The starting design was a 92-residue helical minibinder against the hydrogenase maturation factor HypC from Bacillota.

Target sequence: MCLAIPGTITAIEQEEAVVDYGGTTRRASIRLLPDSTIGDTVLVHAGFVIQKLDPESGAELEALLKEIESL

Starting binder sequence: HHHERLFRALLRRFLRRLRRRGLRMSERTRRRIVRRLNRLFERFARTGNERDFERDSARIYLEMLAEVPEEDREVLAVHLTAFIHAIHKLLQ

Co-folded model of the target and the binder:
């Protein structure tokens, strides 16, 4: 389940973003956040880009997720 | 029940973290968040259905982001995502 990991938009084609997760990519609709651009760090749920994160917030989430997964 | 006690502890920590980050929520919004997260936990604990968990969590996510001011959405997004992941991990 990739909903918990922030990704980076590397391409946008029509209404879809290509989101990179450090080598693995997935497509997501930007209909909920049409202002999404290449280079944005984003959260994806159920195939939709739902939230843009600044770098500090993205790093905070990644740290929280790593702590949870190491348990 | 052990899982229920851990869930409640995680939920209290989640709510405290939101307050520490300055997220402002009405009491009505807070009660809705708590109710929806309790339901997510109870349903997943009962069924273990991964597709339903993903769908339910996405719905909760979108509904809760719509209930807070735009300035608070990023803080909510970070901590809600981590908490939903923790629920999933707890019940594995």
């Amino acid at each position: 389940m990739c909903l918990a990991i922030p990704g980076t938009i590397t391409a946008i084609e029509q209404e879809e973003a290509v989101v990179d997760y450090g080598g693995t990519t997935r497509r997501a609709s930007i209909r909920l956040l049409p202002d999404s651009t290449i280079g944005d760090t984003v959260l994806v749920h159920a195939g939709f880009v739902i939230q843009k994160l600044d770098p500090e917030s993205g790093a905070e989430l990644e740290a929280l997720l790593k702590e949870i997964e190491s348990l | 029940h052990h899982h229920e006690r851990l869930f409640r502890a995680l939920l209290r920590r989640f709510l405290r973290r939101l307050r520490r980050r300055g997220l402002r929520m009405s009491e009505r919004t807070r009660r809705r968040i708590v109710r929806r997260l309790n339901r997510l936990f109870e349903r997943f604990a009962r069924t273990g259905n991964e597709r339903d968990f993903e769908r339910d969590s996405a719905r909760i996510y979108l509904e809760m982001l719509a209930e807070v001011p735009e300035e608070d959405r990023e803080v909510l997004a970070v901590h809600l995502t981590a908490f939903i992941h923790a629920i999933h991990k707890l019940l594995q």

The binder's fourth helix lay along the target's C-terminal helix, from Ser57 to Glu69. Its third helix reached target Met1, Leu32 and Ile50, and its first supplied a salt bridge to Glu60. All structures and outcomes here are model predictions, plausible but untested by experiment.

Each candidate carried mutations in the binder and was compared with the parent, the best design up to that point.

## Candidate 1: V78N+K89W

Val78 sat against target Ser57, Glu60 and Leu61, while Lys89 touched Ile68 and paired with Glu69. The candidate ranked far lower. It could not be placed reliably on the target, so the cause was unclear, though burying a polar asparagine may have contributed.

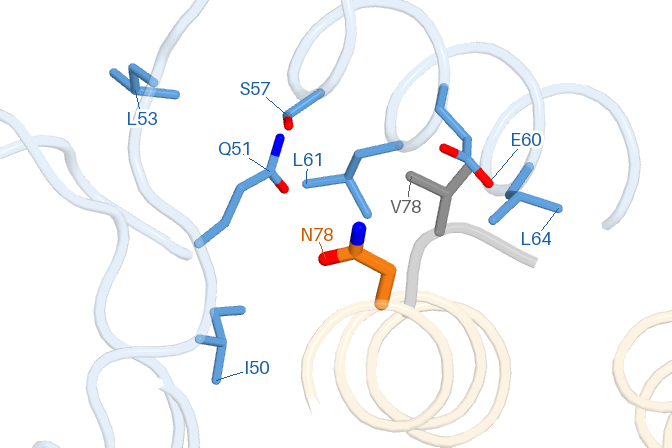
V78N, with the old side chain gray, the new one orange and target residues, including Ser57, Glu60 and Leu61, blue. In every panel, a dashed line is a polar contact in that particular model; the text goes by what most predictions agree on, which may be fewer bonds.

## Candidate 2: E74P

Glu74 touched target Leu53 and hydrogen-bonded to Ser57 and the backbone of Asp54, close to that residue's negative charge. Proline was predicted to boost binding and was carried forward. It only grazed this stretch, but binder Glu54 and Ser57 gained hydrogen bonds to target His45. Relief of charge repulsion probably outweighed the lost bonds.

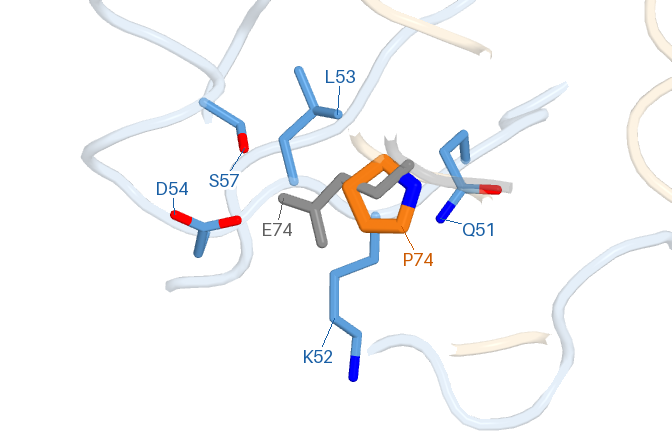
E74P beside target Leu53, Asp54 and Ser57.

## Candidate 3: L10Y+L62I

Leu10 had no stable contact, and Leu62 only brushed target Leu32. The pair ranked higher and became the parent. Tyr10 just reached target Leu71, and Ile62 settled against Leu32. Either hydrophobic contact could have helped.

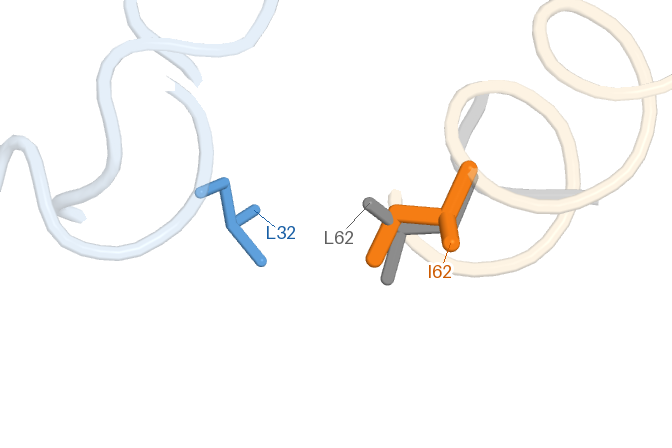
L62I beside target Leu32.

## Candidate 4: K89H

Lys89 lay against target Ile68 and Leu71 and hydrogen-bonded to the Leu71 backbone. Histidine was predicted to diminish binding sharply. It kept only Ile68, and binder His85 lost its bond to the backbone of target Ala4. Lysine's reach seemed to matter.

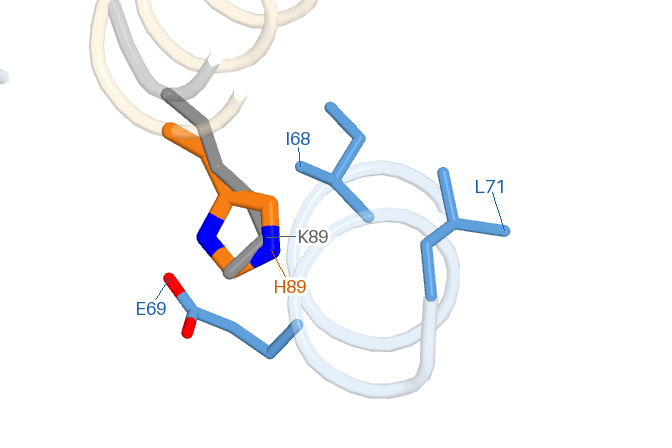
K89H with target Ile68, Glu69 and Leu71.

## Candidate 5: H88W

His88 rested on target Met1 and Leu3. With tryptophan, the design ranked far lower. The new ring touched only Met1, while binder Phe53 lost target Leu3 and binder His85 lost its Ala4 bond. The bulkier ring may have disturbed the target's N-terminus.

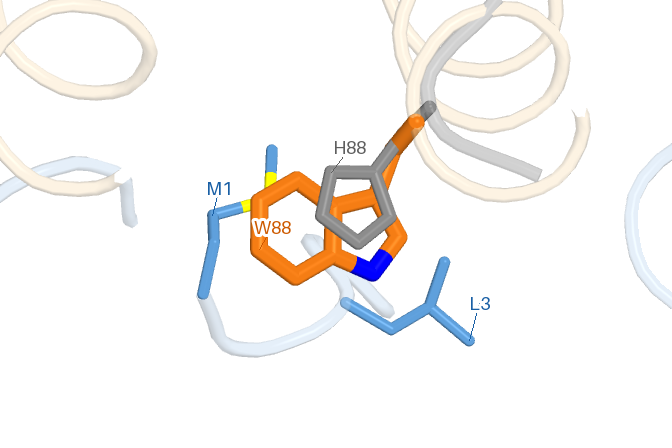
H88W with target Met1 and Leu3.

## Candidate 6: K89V

The parent's Lys89 spanned target Ile68 and Leu71. Valine ranked far below it. Like histidine, it retained Ile68 alone, and the bond from binder His85 to target Ala4 disappeared. Hydrophobic contact with Ile68 was apparently not enough.

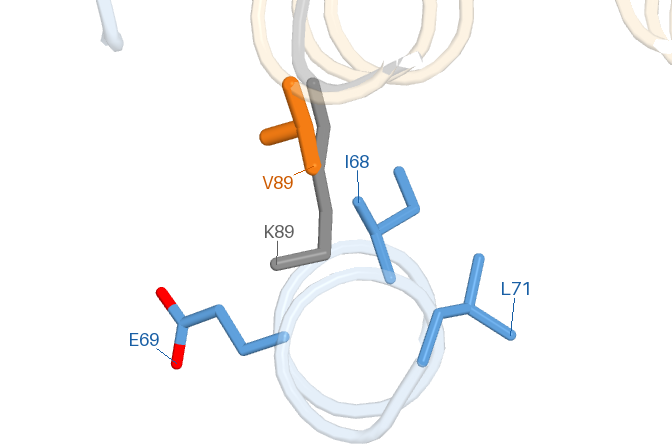
K89V near target Ile68, Glu69 and Leu71.

## Candidate 7: S57L

Binder Ser57 hydrogen-bonded to target His45. The mutation was predicted to diminish binding greatly. Leucine found no lasting partner, and binder Glu54 lost its hold on target His45 and Ala46, suggesting that this spot suited a small polar side chain.

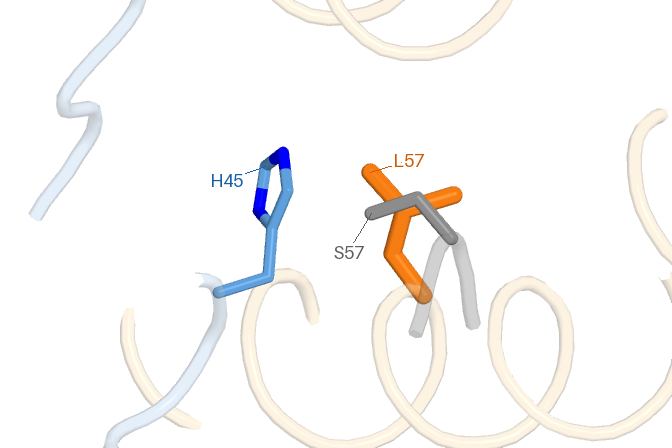
S57L beside target His45.

## Candidate 8: E50D

Glu50 touched target Met1. Shortening it left the ranking essentially unchanged, and the parent stayed. Aspartate kept both the charge and the contact, which likely explained the tolerance.

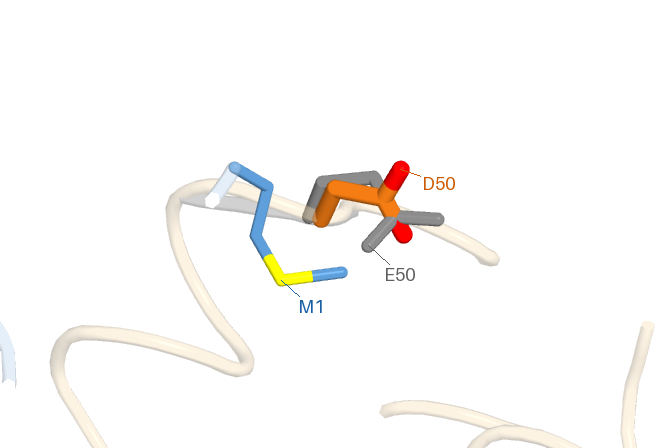
E50D beside target Met1.

## Candidate 9: E50D+P74E

Glu50 contacted target Met1, and Pro74 skimmed the stretch around target Asp54. This combination ranked far lower. Asp50 lost Met1, while Glu74 regained its old hydrogen bonds and its closeness to Asp54. Since E50D alone was neutral, the restored glutamate and its repulsion were the likely cause.

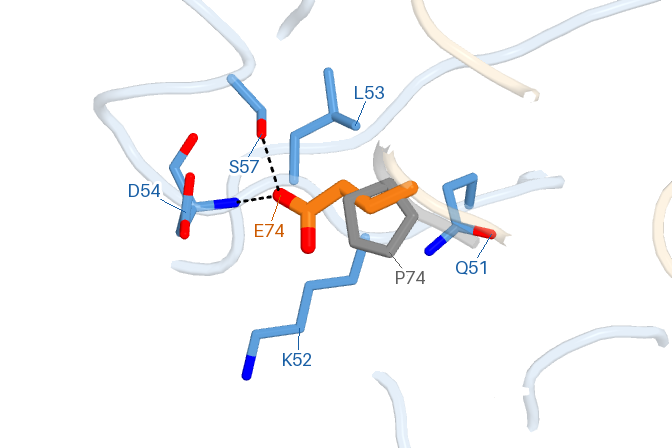
P74E near target Leu53, Asp54 and Ser57.

## Candidate 10: H85D+K89G

His85 nestled among target Leu3, Leu65 and Ile68 and bonded to the Ala4 backbone; Lys89 held Ile68 and Leu71. Together the mutations were predicted to diminish binding severely. Asp85 kept only Leu65, and Gly89 made no stable contact. Lost packing and a charge among nonpolar residues could both have hurt.

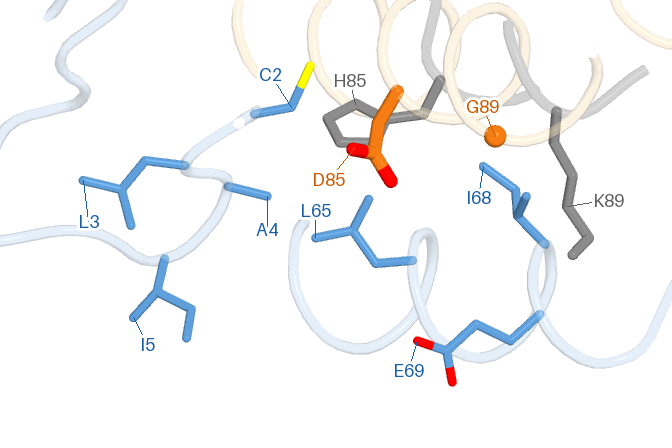
H85D+K89G with target Leu3, Ala4, Leu65 and Ile68.

## Candidate 11: I62Y+H85M

Ile62 touched target Leu32, and His85 bridged the target's N-terminus and C-terminal helix. The result ranked far below the parent. Tyr62 reached target Ile50 and the His45 backbone instead, while Met85 kept Leu3 and Leu65 but lacked Ile68 and the Ala4 bond. Either change may have been responsible.

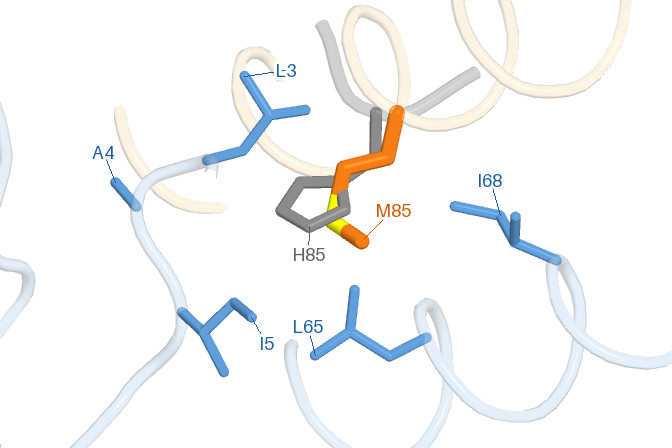
H85M among target Leu3, Ala4, Leu65 and Ile68.

## Candidate 12: E50F+H85D

Glu50 lay on target Met1, and His85 engaged Leu3, Ala4, Leu65 and Ile68. Replacing both gave a much lower rank. Phe50 moved to target Leu3, Asp85 again held only Leu65, and binder Lys89 lost its Ile68 contact and Leu71 bond. The pattern pointed to His85 as important, although it was never mutated alone.

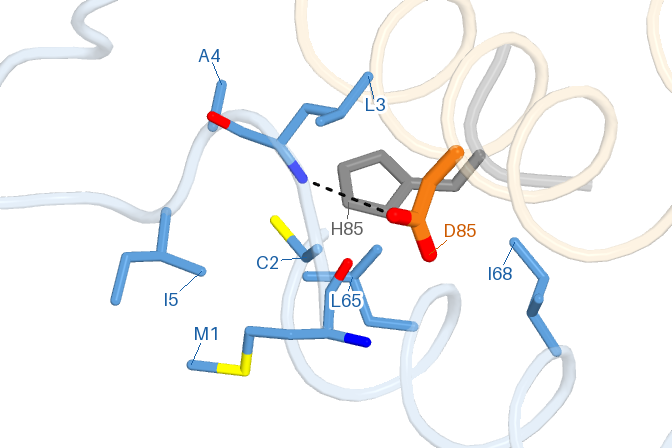
H85D among target Leu3, Ala4, Leu65 and Ile68.

## Candidate 13: H79K+H88F

His79 hydrogen-bonded to target Glu60, and His88 covered Met1 and Leu3. The candidate ranked lower. Lys79 formed a salt bridge with Glu60 and Phe88 kept both contacts, so the local changes did not explain the drop. Losses elsewhere, including the bridge from binder Arg17 to target Glu67, may have mattered.

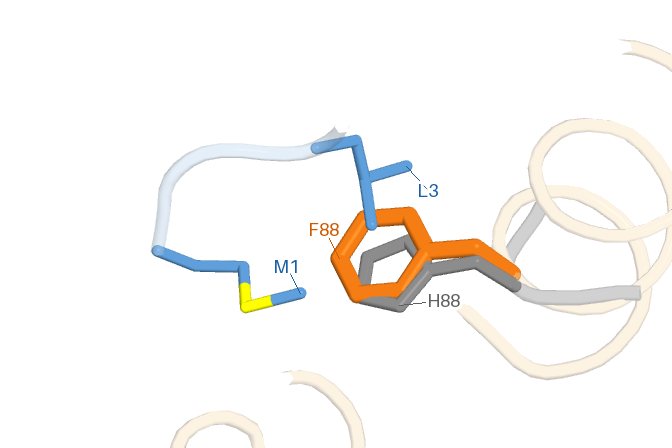
H88F with target Met1 and Leu3.

## Candidate 14: R21Q+E54Q

Arg21 paired with target Glu60, while Glu54 touched Ala46 and bonded through its own backbone to His45. The two glutamines were predicted to diminish binding substantially. Gln21 lost contact, Gln54 only grazed the target, and binder His79 also lost its Glu60 bond. Weaker anchoring at either site was a plausible cause.

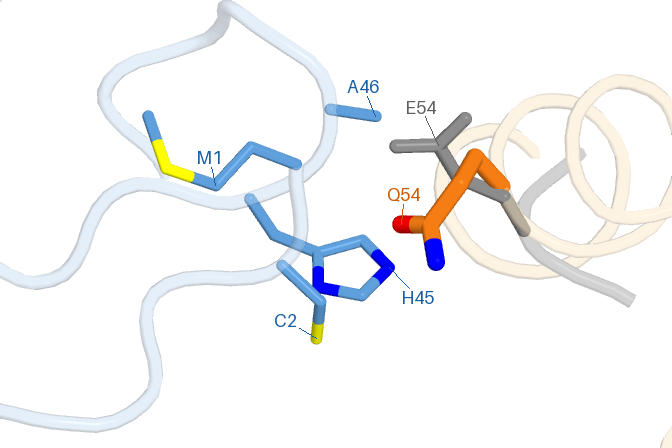
E54Q near target Met1, Cys2, His45 and Ala46.

## Candidate 15: R55Q+A58L

Arg55 had no stable contact, and Ala58 scarcely reached target His45 and Ala46. This pair was predicted to boost binding and entered the parent. Leu58 fitted against His45, Ala46 and Phe48, whereas Gln55 merely brushed Ala46. Leucine probably filled a partly hydrophobic gap, though its effect was not isolated.

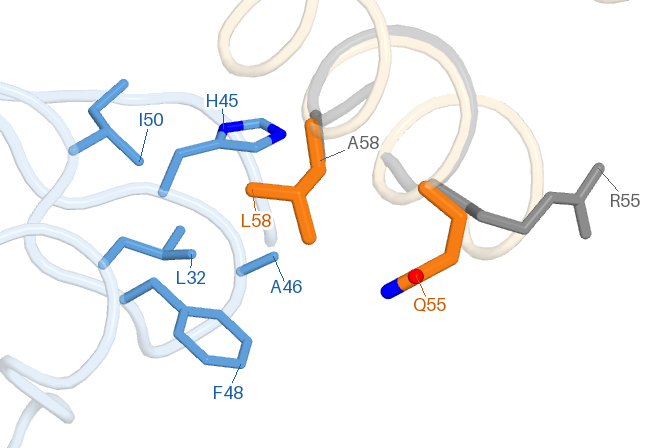
R55Q+A58L with target His45, Ala46 and Phe48.

## Candidate 16: L65A+T81S

Binder Leu65 lightly touched target Ile50 and Gln51, and Thr81 sat among target Ala4, Leu43 and Leu61. Trimming both ranked lower. Ala65 fell out of contact, and Ser81 only skimmed Ala4 and Leu43, consistent with a loss of nonpolar packing.

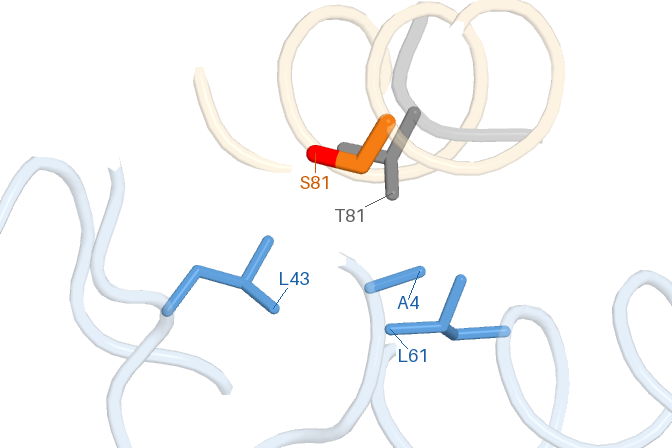
T81S among target Ala4, Leu43 and Leu61.

## Candidate 17: S57T+R73Q

Binder Ser57 now rested against target His45, and Arg73 grazed Gln51. Predicted binding was about the same, so the parent was retained. Thr57 hydrogen-bonded to His45, and Gln73 stayed marginal. Unlike leucine, threonine preserved a small hydroxyl-bearing side chain, which may be why it fitted.

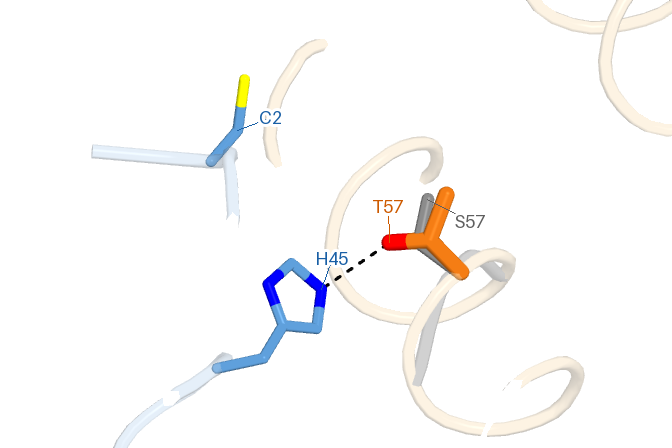
S57T near target Cys2 and His45.

## The final design

Candidate 15 was the best overall, carrying L10Y+R55Q+A58L+L62I+E74P. It ranked far higher than the starting design, and its interface was predicted with confidence.

Final binder sequence: HHHERLFRAYLRRFLRRLRRRGLRMSERTRRRIVRRLNRLFERFARTGNERDFEQDSLRIYIEMLAEVPEEDRPVLAVHLTAFIHAIHKLLQ

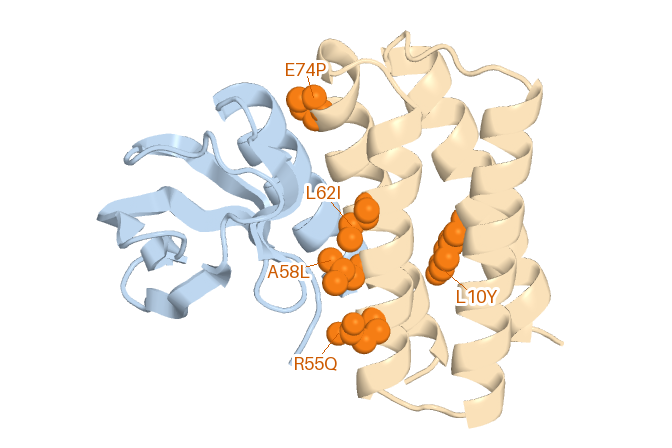
The final complex, with the target pale blue, the binder pale orange and side chains that differ from the start as orange spheres.

The predictions favor a binder that holds both ends of HypC. On the binder's fourth helix, that means compact packing from Val78 and Thr81, histidines at 85 and 88 beside the target's N-terminus, and a long lysine at 89 reaching target Leu71. On the third helix, they favor serine or threonine at 57 and hydrophobic Leu58, Tyr61 and Ile62 over target His45, Phe48, Ile50 and Leu32. Binder Arg17, Arg21 and His79 complement the target's acidic Glu67 and Glu60.

They disfavor an acid at binder position 74 near target Asp54, where proline served better, as well as leucine at 57, tryptophan at 88 and shorter residues at 89. Combined mutations also argue, less directly, against replacing Val78 or His85 and against trimming Thr81.